The target was a phage-derived, Gp49-like protein from the Burkholderia cepacia complex, possibly a single domain of it: MPARREAGHQIDQVQRGLAPDDWKPMRTVGVGVREIRLRDASGAFRIIYVATFADAVYVLHCFRKQSARTTRADIELATRRYRALTMERKG

The starting binder was an antibody Fv, numbered here sequentially along each chain: VH: EVQLQQSGPELVKPGASVKVSCKASGYTFTFYLMYWVKQSHGKSLEWIGYIFPKFGVTSYNQKFKGKATLTVDKSSSTAFMHLNSLTSEDSAVYYCARKYIFSGRGFDYWGQGTSVTVSS VL: DIVLTQSPASLAVSLGQRATISCKASQSLLKHGNQRLNWYQQKPGQPPKLLIYAASNLHSAIPARFSGSGSGTDFTLNIHPVQEEDAATYYCQQMIKWKATFGGGTKLEIK

Co-folded model of the target and the binder:
Amino acid sequence: MPARREAGHQIDQVQRGLAPDDWKPMRTVGVGVREIRLRDASGAFRIIYVATFADAVYVLHCFRKQSARTTRADIELATRRYRALTMERKG
Amino acid sequence: EVQLQQSGPELVKPGASVKVSCKASGYTFTFYLMYWVKQSHGKSLEWIGYIFPKFGVTSYNQKFKGKATLTVDKSSSTAFMHLNSLTSEDSAVYYCARKYIFSGRGFDYWGQGTSVTVSS
Amino acid sequence: DIVLTQSPASLAVSLGQRATISCKASQSLLKHGNQRLNWYQQKPGQPPKLLIYAASNLHSAIPARFSGSGSGTDFTLNIHPVQEEDAATYYCQQMIKWKATFGGGTKLEIK
């Protein structure tokens, strides 16, 4: 599935470098890719996104961290979506 | 434009439950965390928990685990807070407030507050 | 857990003068180059209103007479020149790991 666009009015705030409250870089997925980290009673929840484009914040993947194997598949999916997004934007 | 409209005041007896609503409009509901905040009369603000509406991910201040339950109805863009087993210590004004998940900004919009009074 | 201590608990300031409000955190609030400290204004019967985010950034439509400063554990809200409509209670708030801890508040009165 392609990356999801988030509404554009928040782009200015993210582009000013005000990172979210709990995140880390995800350079293995791509340049400028970040992971937002949430936690609930069921465990860790992750949002992989990129906010370096002028028009929108793009969500690449959201998932619950369950196992190393599941996490690997989730990273690969985010990577495919990032590549698709960057190829689309070269056009 | 952006509006968080909370349900009206509640007067309840000890041991009862209450469900406060917060209807959002004017923005993309699913990509903002919805926080709930308690303010007892003459006291400071105390966060209760938050919910991420897109996936129903909830997190609670330890003080309110077991007291509060947070839910959403995405189709109506409405967040809910359920408070159980009420005592006089639960009498307060309760606010909903949104938090943009992709930025380190604060709570830029708040509901008007819902007064909950627990009396015998 | 992070504790925020505001001082003074209240102050009275003459019109046109400077009000200075302190917020001290029990741990550093610096994360990824940003100070995770916000300031809010609350008038009686109203919800809090965001003034300052990330220690020093003025929120949209907030007058320039409000300013924030500080780093690490020590933060300050300044109001200069103070106007009558600034009579309110002011709260600092930290936002580390999505936890929204507030200070005890500082009540500003106009002499």

At the site, heavy-chain loops covered a hydrophobic patch on the target's strands, including Ile36, Leu38, Phe45, Ile47 and Val59, with Glu6 nearby. The light chain lay mainly along the target's stretch from Leu18 to Trp23. All structures and binding changes were a model's predictions, and none was measured.

The first mutant, heavy-chain R105Y, was far less likely to bind than the starting design, by the model. This CDR-H3 arginine had rested against the target's Gln13, near the similarly charged Arg16. Tyrosine removed that charge, but the mutant could not be placed reliably on the target. Perhaps a rigid ring was too bulky here.

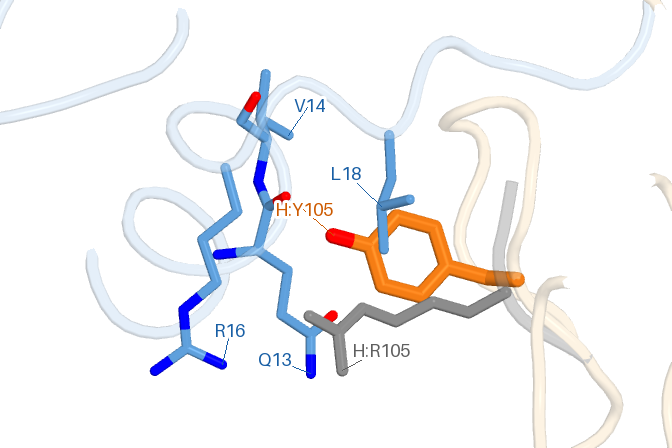
Heavy-chain R105Y is overlaid on the earlier pose, with the old side chain gray, the new one orange, and target residues including Gln13 and Arg16 blue. Dashes in these pictures mark polar contacts in a single prediction; the description keeps to bonds found in a majority of the models.

Light-chain H32F, in CDR-L1, left predicted binding about the same. Histidine had packed against the target's Trp23 and hydrogen-bonded to its backbone. Phenylalanine kept only the packing, suggesting that the bond was dispensable.

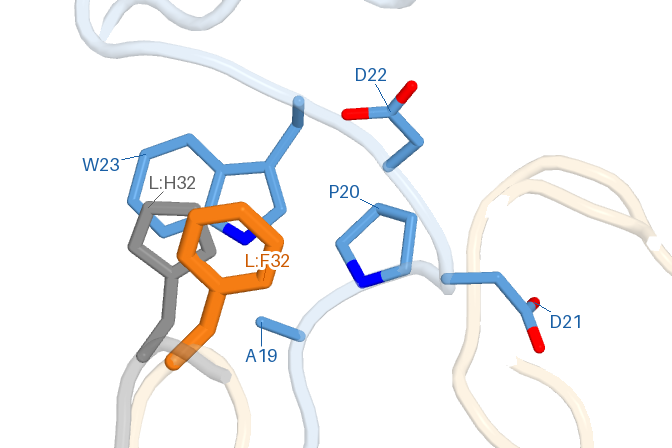
Light-chain H32F is shown beside target residues Ala19 through Trp23.

Heavy-chain F52N came out far behind in the prediction. The CDR-H2 phenylalanine had lain against the target's Leu38 and Ile47, and with asparagine no trustworthy pose emerged. A small polar amide was probably a poor cover for those hydrocarbon side chains.

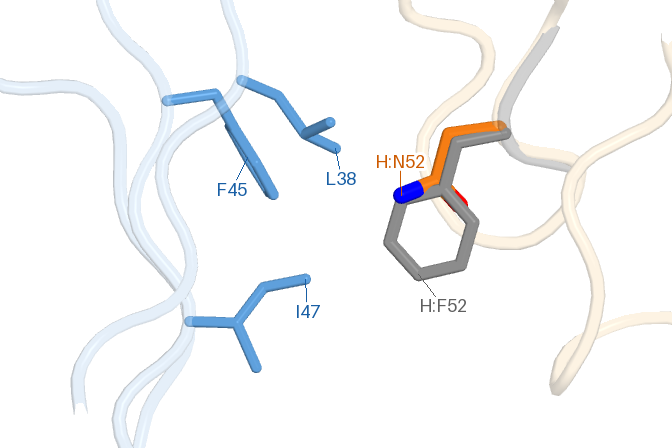
Heavy-chain F52N is overlaid on the earlier pose, near the target's Leu38, Phe45 and Ile47.

In CDR-H1, heavy-chain F31W was predicted to boost binding. Phenylalanine had simply packed against the target's Glu6. Tryptophan kept that contact, added a hydrogen bond to Glu6 and reached Val59. Its larger ring system, carrying an NH donor, seemed suited to a spot where an acid bordered a hydrophobic surface. This mutant became the current lead.

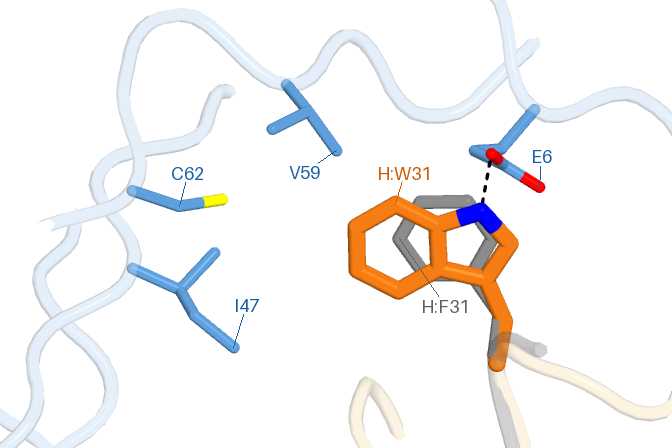
Heavy-chain F31W is shown with the target's Glu6, Ile47, Val59 and Cys62.

Heavy-chain S103T made no appreciable difference to predicted binding. The CDR-H3 serine had only grazed the target, whereas threonine, with its extra methyl group, packed on the target's Val14. Light-chain Trp98 meanwhile lost contact with the target's Pro20. The substitution was left behind.

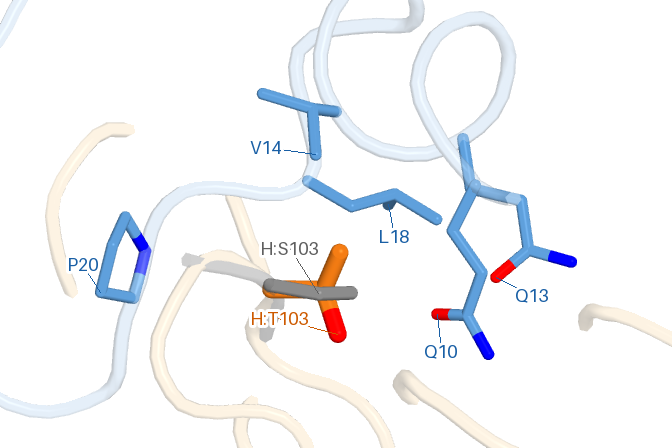
Heavy-chain S103T is shown near the target's Gln13, Val14 and Leu18.

The mutant combining heavy-chain F29S and R105K was a better predicted binder. Position 29, in CDR-H1, made no consistent target contact before or after. Lysine gave up the arginine's packing on the target's Gln13 and Leu18, along with its close approach to Arg16. Elsewhere the packing shifted, with heavy-chain Trp31 reaching the target's Cys62. Reduced repulsion or a resettled CDR-H1 might have helped, but neither substitution was tested alone. Both entered the current lead.

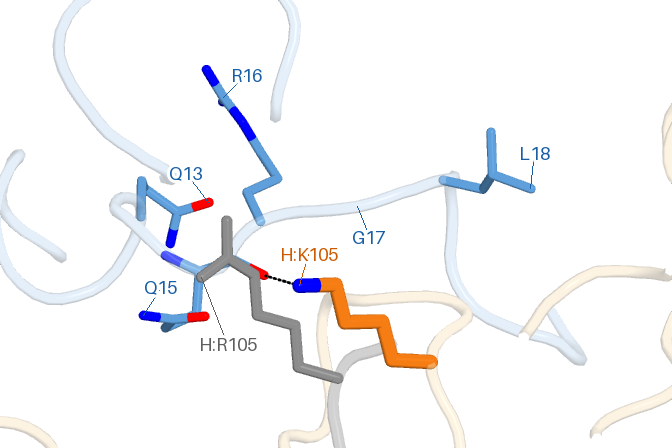
Heavy-chain R105K is shown near the target's Gln13, Arg16 and Leu18.

Heavy-chain F55V together with light-chain R36T came out about level in the prediction. In CDR-H2, valine still touched the target's Phe45 but no longer Cys62. In CDR-L1, threonine still packed on the target's Asp21, but lost arginine's salt bridge to it and the hydrogen bonds to the Ala19 and Pro20 backbone. New packing elsewhere may have compensated. Neither substitution was kept.

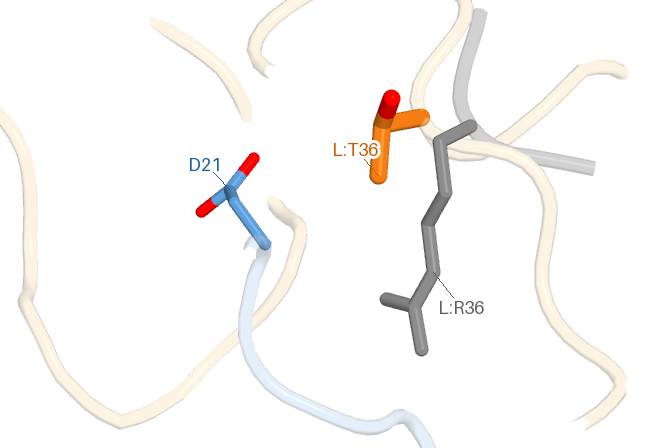
Light-chain R36T is shown beside the target's Asp21, with the old binder overlaid on the new pose.

Heavy-chain I101S was predicted to diminish binding sharply. In the current lead, this CDR-H3 isoleucine packed against the target's Ile47, while serine merely brushed Pro20 and Ile36. Trading a branched hydrocarbon for a short alcohol probably left the hydrophobic patch poorly filled.

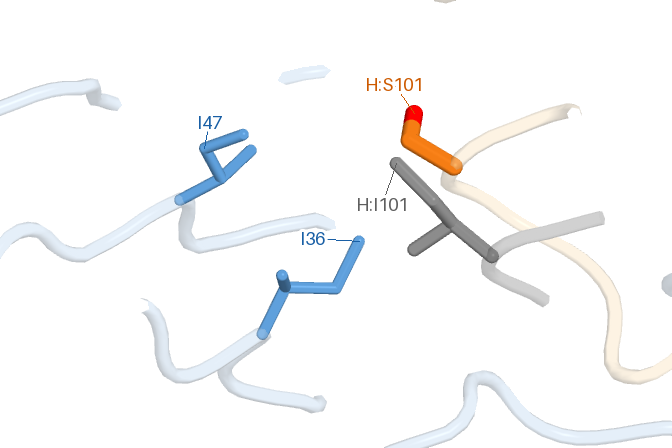
Heavy-chain I101S is shown with the target's Ile36 and Ile47.

With heavy-chain V57F, in CDR-H2, predicted binding hardly moved. Valine had touched the target's Asp40 and Phe45, and phenylalanine extended this to Leu38, Arg39 and Arg64. There was room for a ring, but the wider contact, partly with charged residues, brought no evident advantage, so valine stayed.

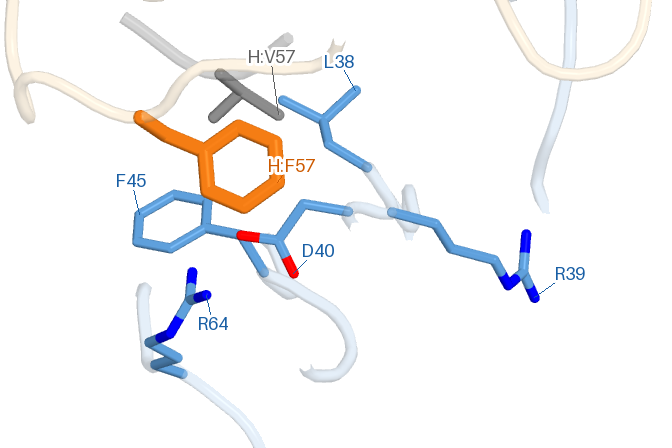
Heavy-chain V57F is shown with the target's Leu38, Arg39, Asp40, Phe45 and Arg64.

Heavy-chain F102Y was less likely to bind, by the model. Both rings at this CDR-H3 position packed against the target's Ile36, Ile47, Tyr49, Val57 and Val59, so those contacts alone did not explain the drop. Plausibly, tyrosine's hydroxyl had to shed water in a largely nonpolar pocket without finding a hydrogen-bond partner.

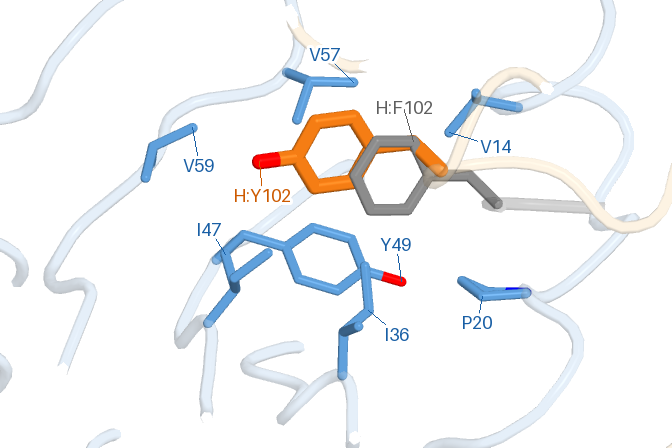
Heavy-chain F102Y is shown among the target's Ile36, Ile47, Tyr49, Val57 and Val59.

Pairing heavy-chain F55R with F102M gave a poorer predicted binder. Arginine kept contact with the target's Phe45 but lost Cys62, and methionine retained only Ile36 from the pocket that phenylalanine had occupied. A flexible chain may have filled that space less well than a flat ring, although the new charge at position 55 could also have contributed.

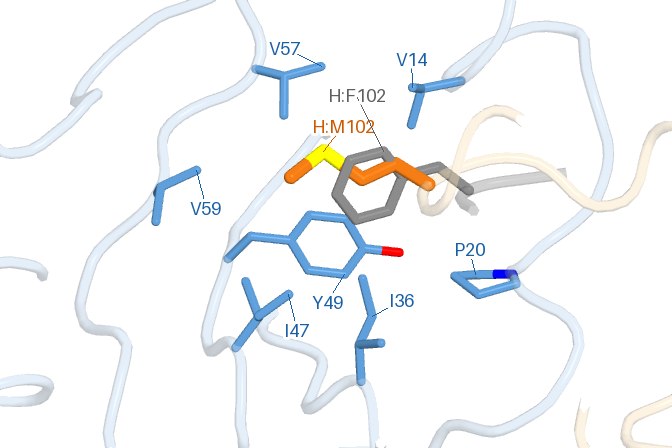
Heavy-chain F102M is shown with target residues including Ile36, Ile47 and Tyr49.

Light-chain M95D, in CDR-L3, neither raised nor lowered predicted binding noticeably, and was not adopted. Both side chains packed against the target's Asp21, but aspartate brought a like charge close to it. Heavy-chain Lys99, which now also packed on Asp21, may have softened the repulsion.

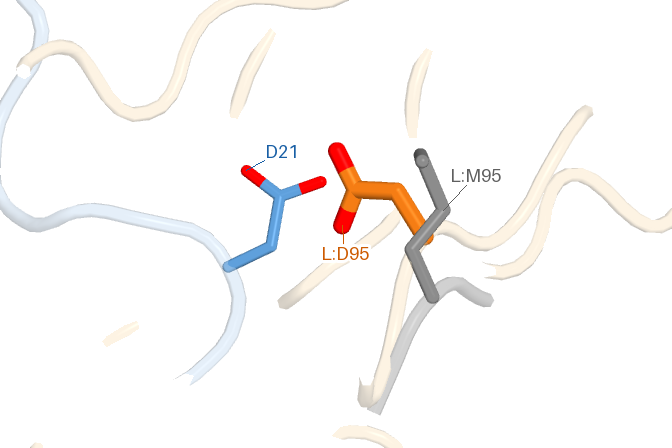
Light-chain M95D is shown beside the target's Asp21.

Heavy-chain Y100I with F102H came out behind in the prediction. Position 100 had no stable target contact in either the current lead or the mutant. Histidine at 102 lost the hydrophobic pocket, instead touching the target's Val14 and hydrogen-bonding to the Gln15 backbone. That fitted a preference for a nonpolar ring, though an effect of Y100I on the CDR-H3 loop could not be excluded.

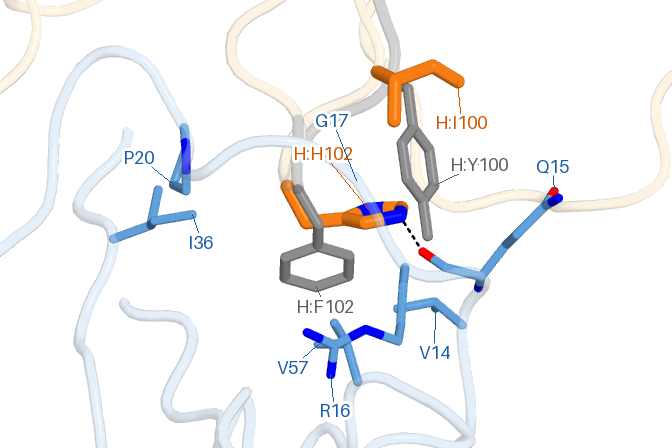
Heavy-chain F102H and Y100I are shown with target residues including Val14, Gln15 and Ile36.

Heavy-chain K105A was more likely to bind, by the model. Lysine had made no lasting contact, while alanine packed against the target's Gln15. Nearby, heavy-chain Ser103 gained a hydrogen bond to the Gln15 backbone, and heavy-chain Tyr100 met the target's Ile11. A small, neutral side chain apparently let CDR-H3 settle closer, where long cations and bulky tyrosine had fitted less well. This became the current lead.

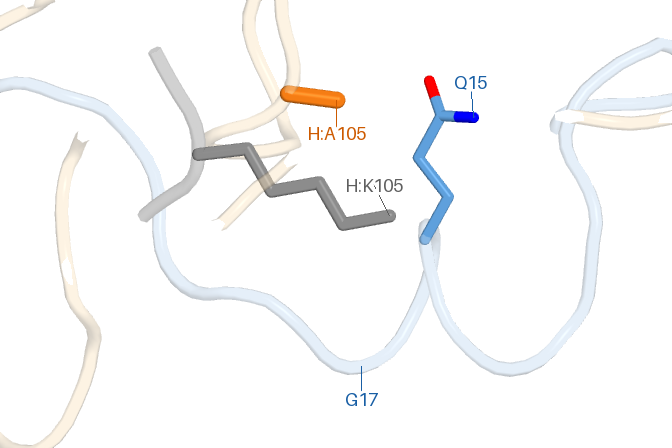
Heavy-chain K105A is shown with the target's Gln15 and Gly17.

Heavy-chain R98E left the binding prediction essentially unchanged. Arginine and glutamate alike only skimmed the target's Gln10, which may be why reversing the charge at the base of CDR-H3 mattered so little. Arginine was retained.

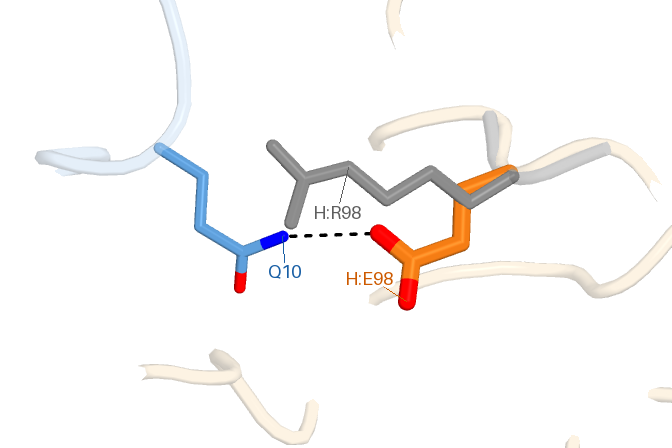
Heavy-chain R98E is shown near the target's Gln10.

Heavy-chain S103G plus light-chain N34V was predicted to diminish binding. Glycine lost serine's packing and hydrogen bond with the target's Gln15, and neighbouring heavy-chain Gly104 lost its backbone bond to the target's Ala19. In CDR-L1, valine packed on the target's Leu18, which asparagine had scarcely reached. A looser CDR-H3 was a plausible cause, but the pairing left each substitution's share uncertain.

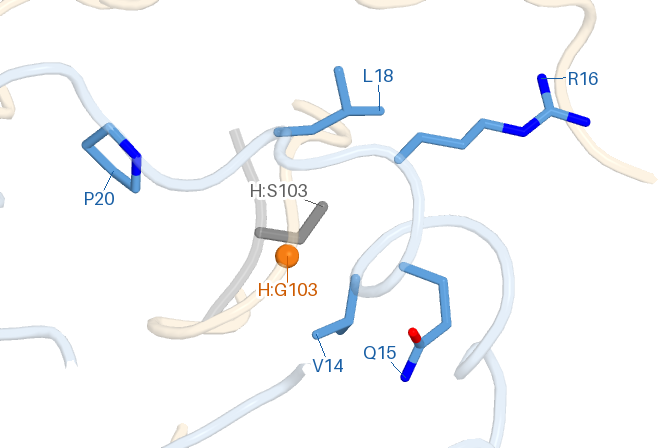
Heavy-chain S103G is shown with the target's Gln15, Leu18 and Pro20.

Heavy-chain W31R yielded a poorer predicted binder. Tryptophan had packed against the target's Glu6, Ile47, Val59 and Cys62. Arginine formed a salt bridge with Glu6 and hydrogen bonds to the backbone of the target's Arg4, Arg5 and Val57, but gave up the hydrophobic contacts. Heavy-chain Gly26 and Ser29 also lost hydrogen bonds to the target. The new polar interactions apparently could not repay those losses.

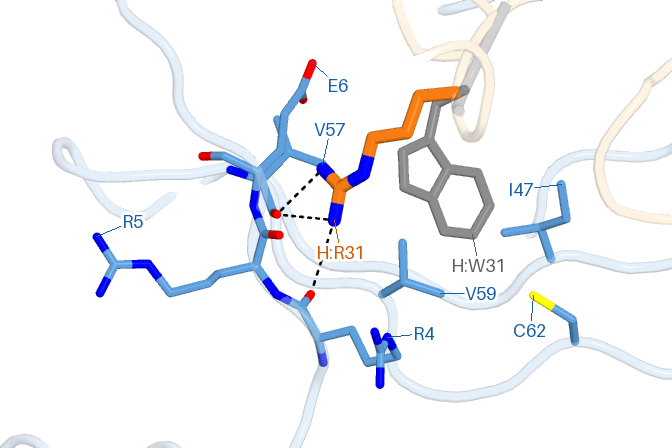
Heavy-chain W31R is shown with target residues including Arg4, Glu6, Ile47, Val59 and Cys62.

The best design overall carried heavy-chain F29S, F31W and R105A, the last reached by way of lysine. It was a far better predicted binder than the start, with a confidently modelled interface: VH: EVQLQQSGPELVKPGASVKVSCKASGYTSTWYLMYWVKQSHGKSLEWIGYIFPKFGVTSYNQKFKGKATLTVDKSSSTAFMHLNSLTSEDSAVYYCARKYIFSGAGFDYWGQGTSVTVSS VL: DIVLTQSPASLAVSLGQRATISCKASQSLLKHGNQRLNWYQQKPGQPPKLLIYAASNLHSAIPARFSGSGSGTDFTLNIHPVQEEDAATYYCQQMIKWKATFGGGTKLEIK

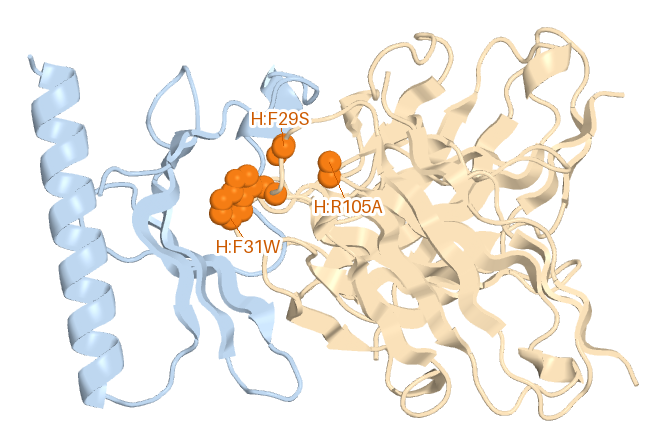
The final complex is shown with the target pale blue, the binder pale orange and the side chains that differ from the start as orange spheres.

Above all, the predictions favored nonpolar cover for the target's hydrophobic strands. On the heavy chain, that meant Phe52 against the target's Leu38, Ile101 against Ile36 and Ile47, and Phe102 in the pocket beside Tyr49, Val57 and Val59. Heavy-chain position 31 did best with tryptophan, spanning the target's Glu6 and the adjoining hydrophobic surface.

Beside the target's Gln15, the model preferred a small, neutral residue at heavy-chain 105, with serine or threonine acceptable at 103. Heavy-chain Ser29 ended up hydrogen-bonded to the target's Glu6, though its own contribution was never isolated. Light-chain Trp98 and Tyr53 also made broad contact but went untested, while heavy-chain 57 and 98 and light-chain 32 and 95 tolerated the changes tried.

The predictions argued against small polar residues at heavy-chain 52 or 101, a hydroxyl on the ring at 102, a bulky ring or long cation at 105, and trading the hydrophobic packing at 31 for a salt bridge.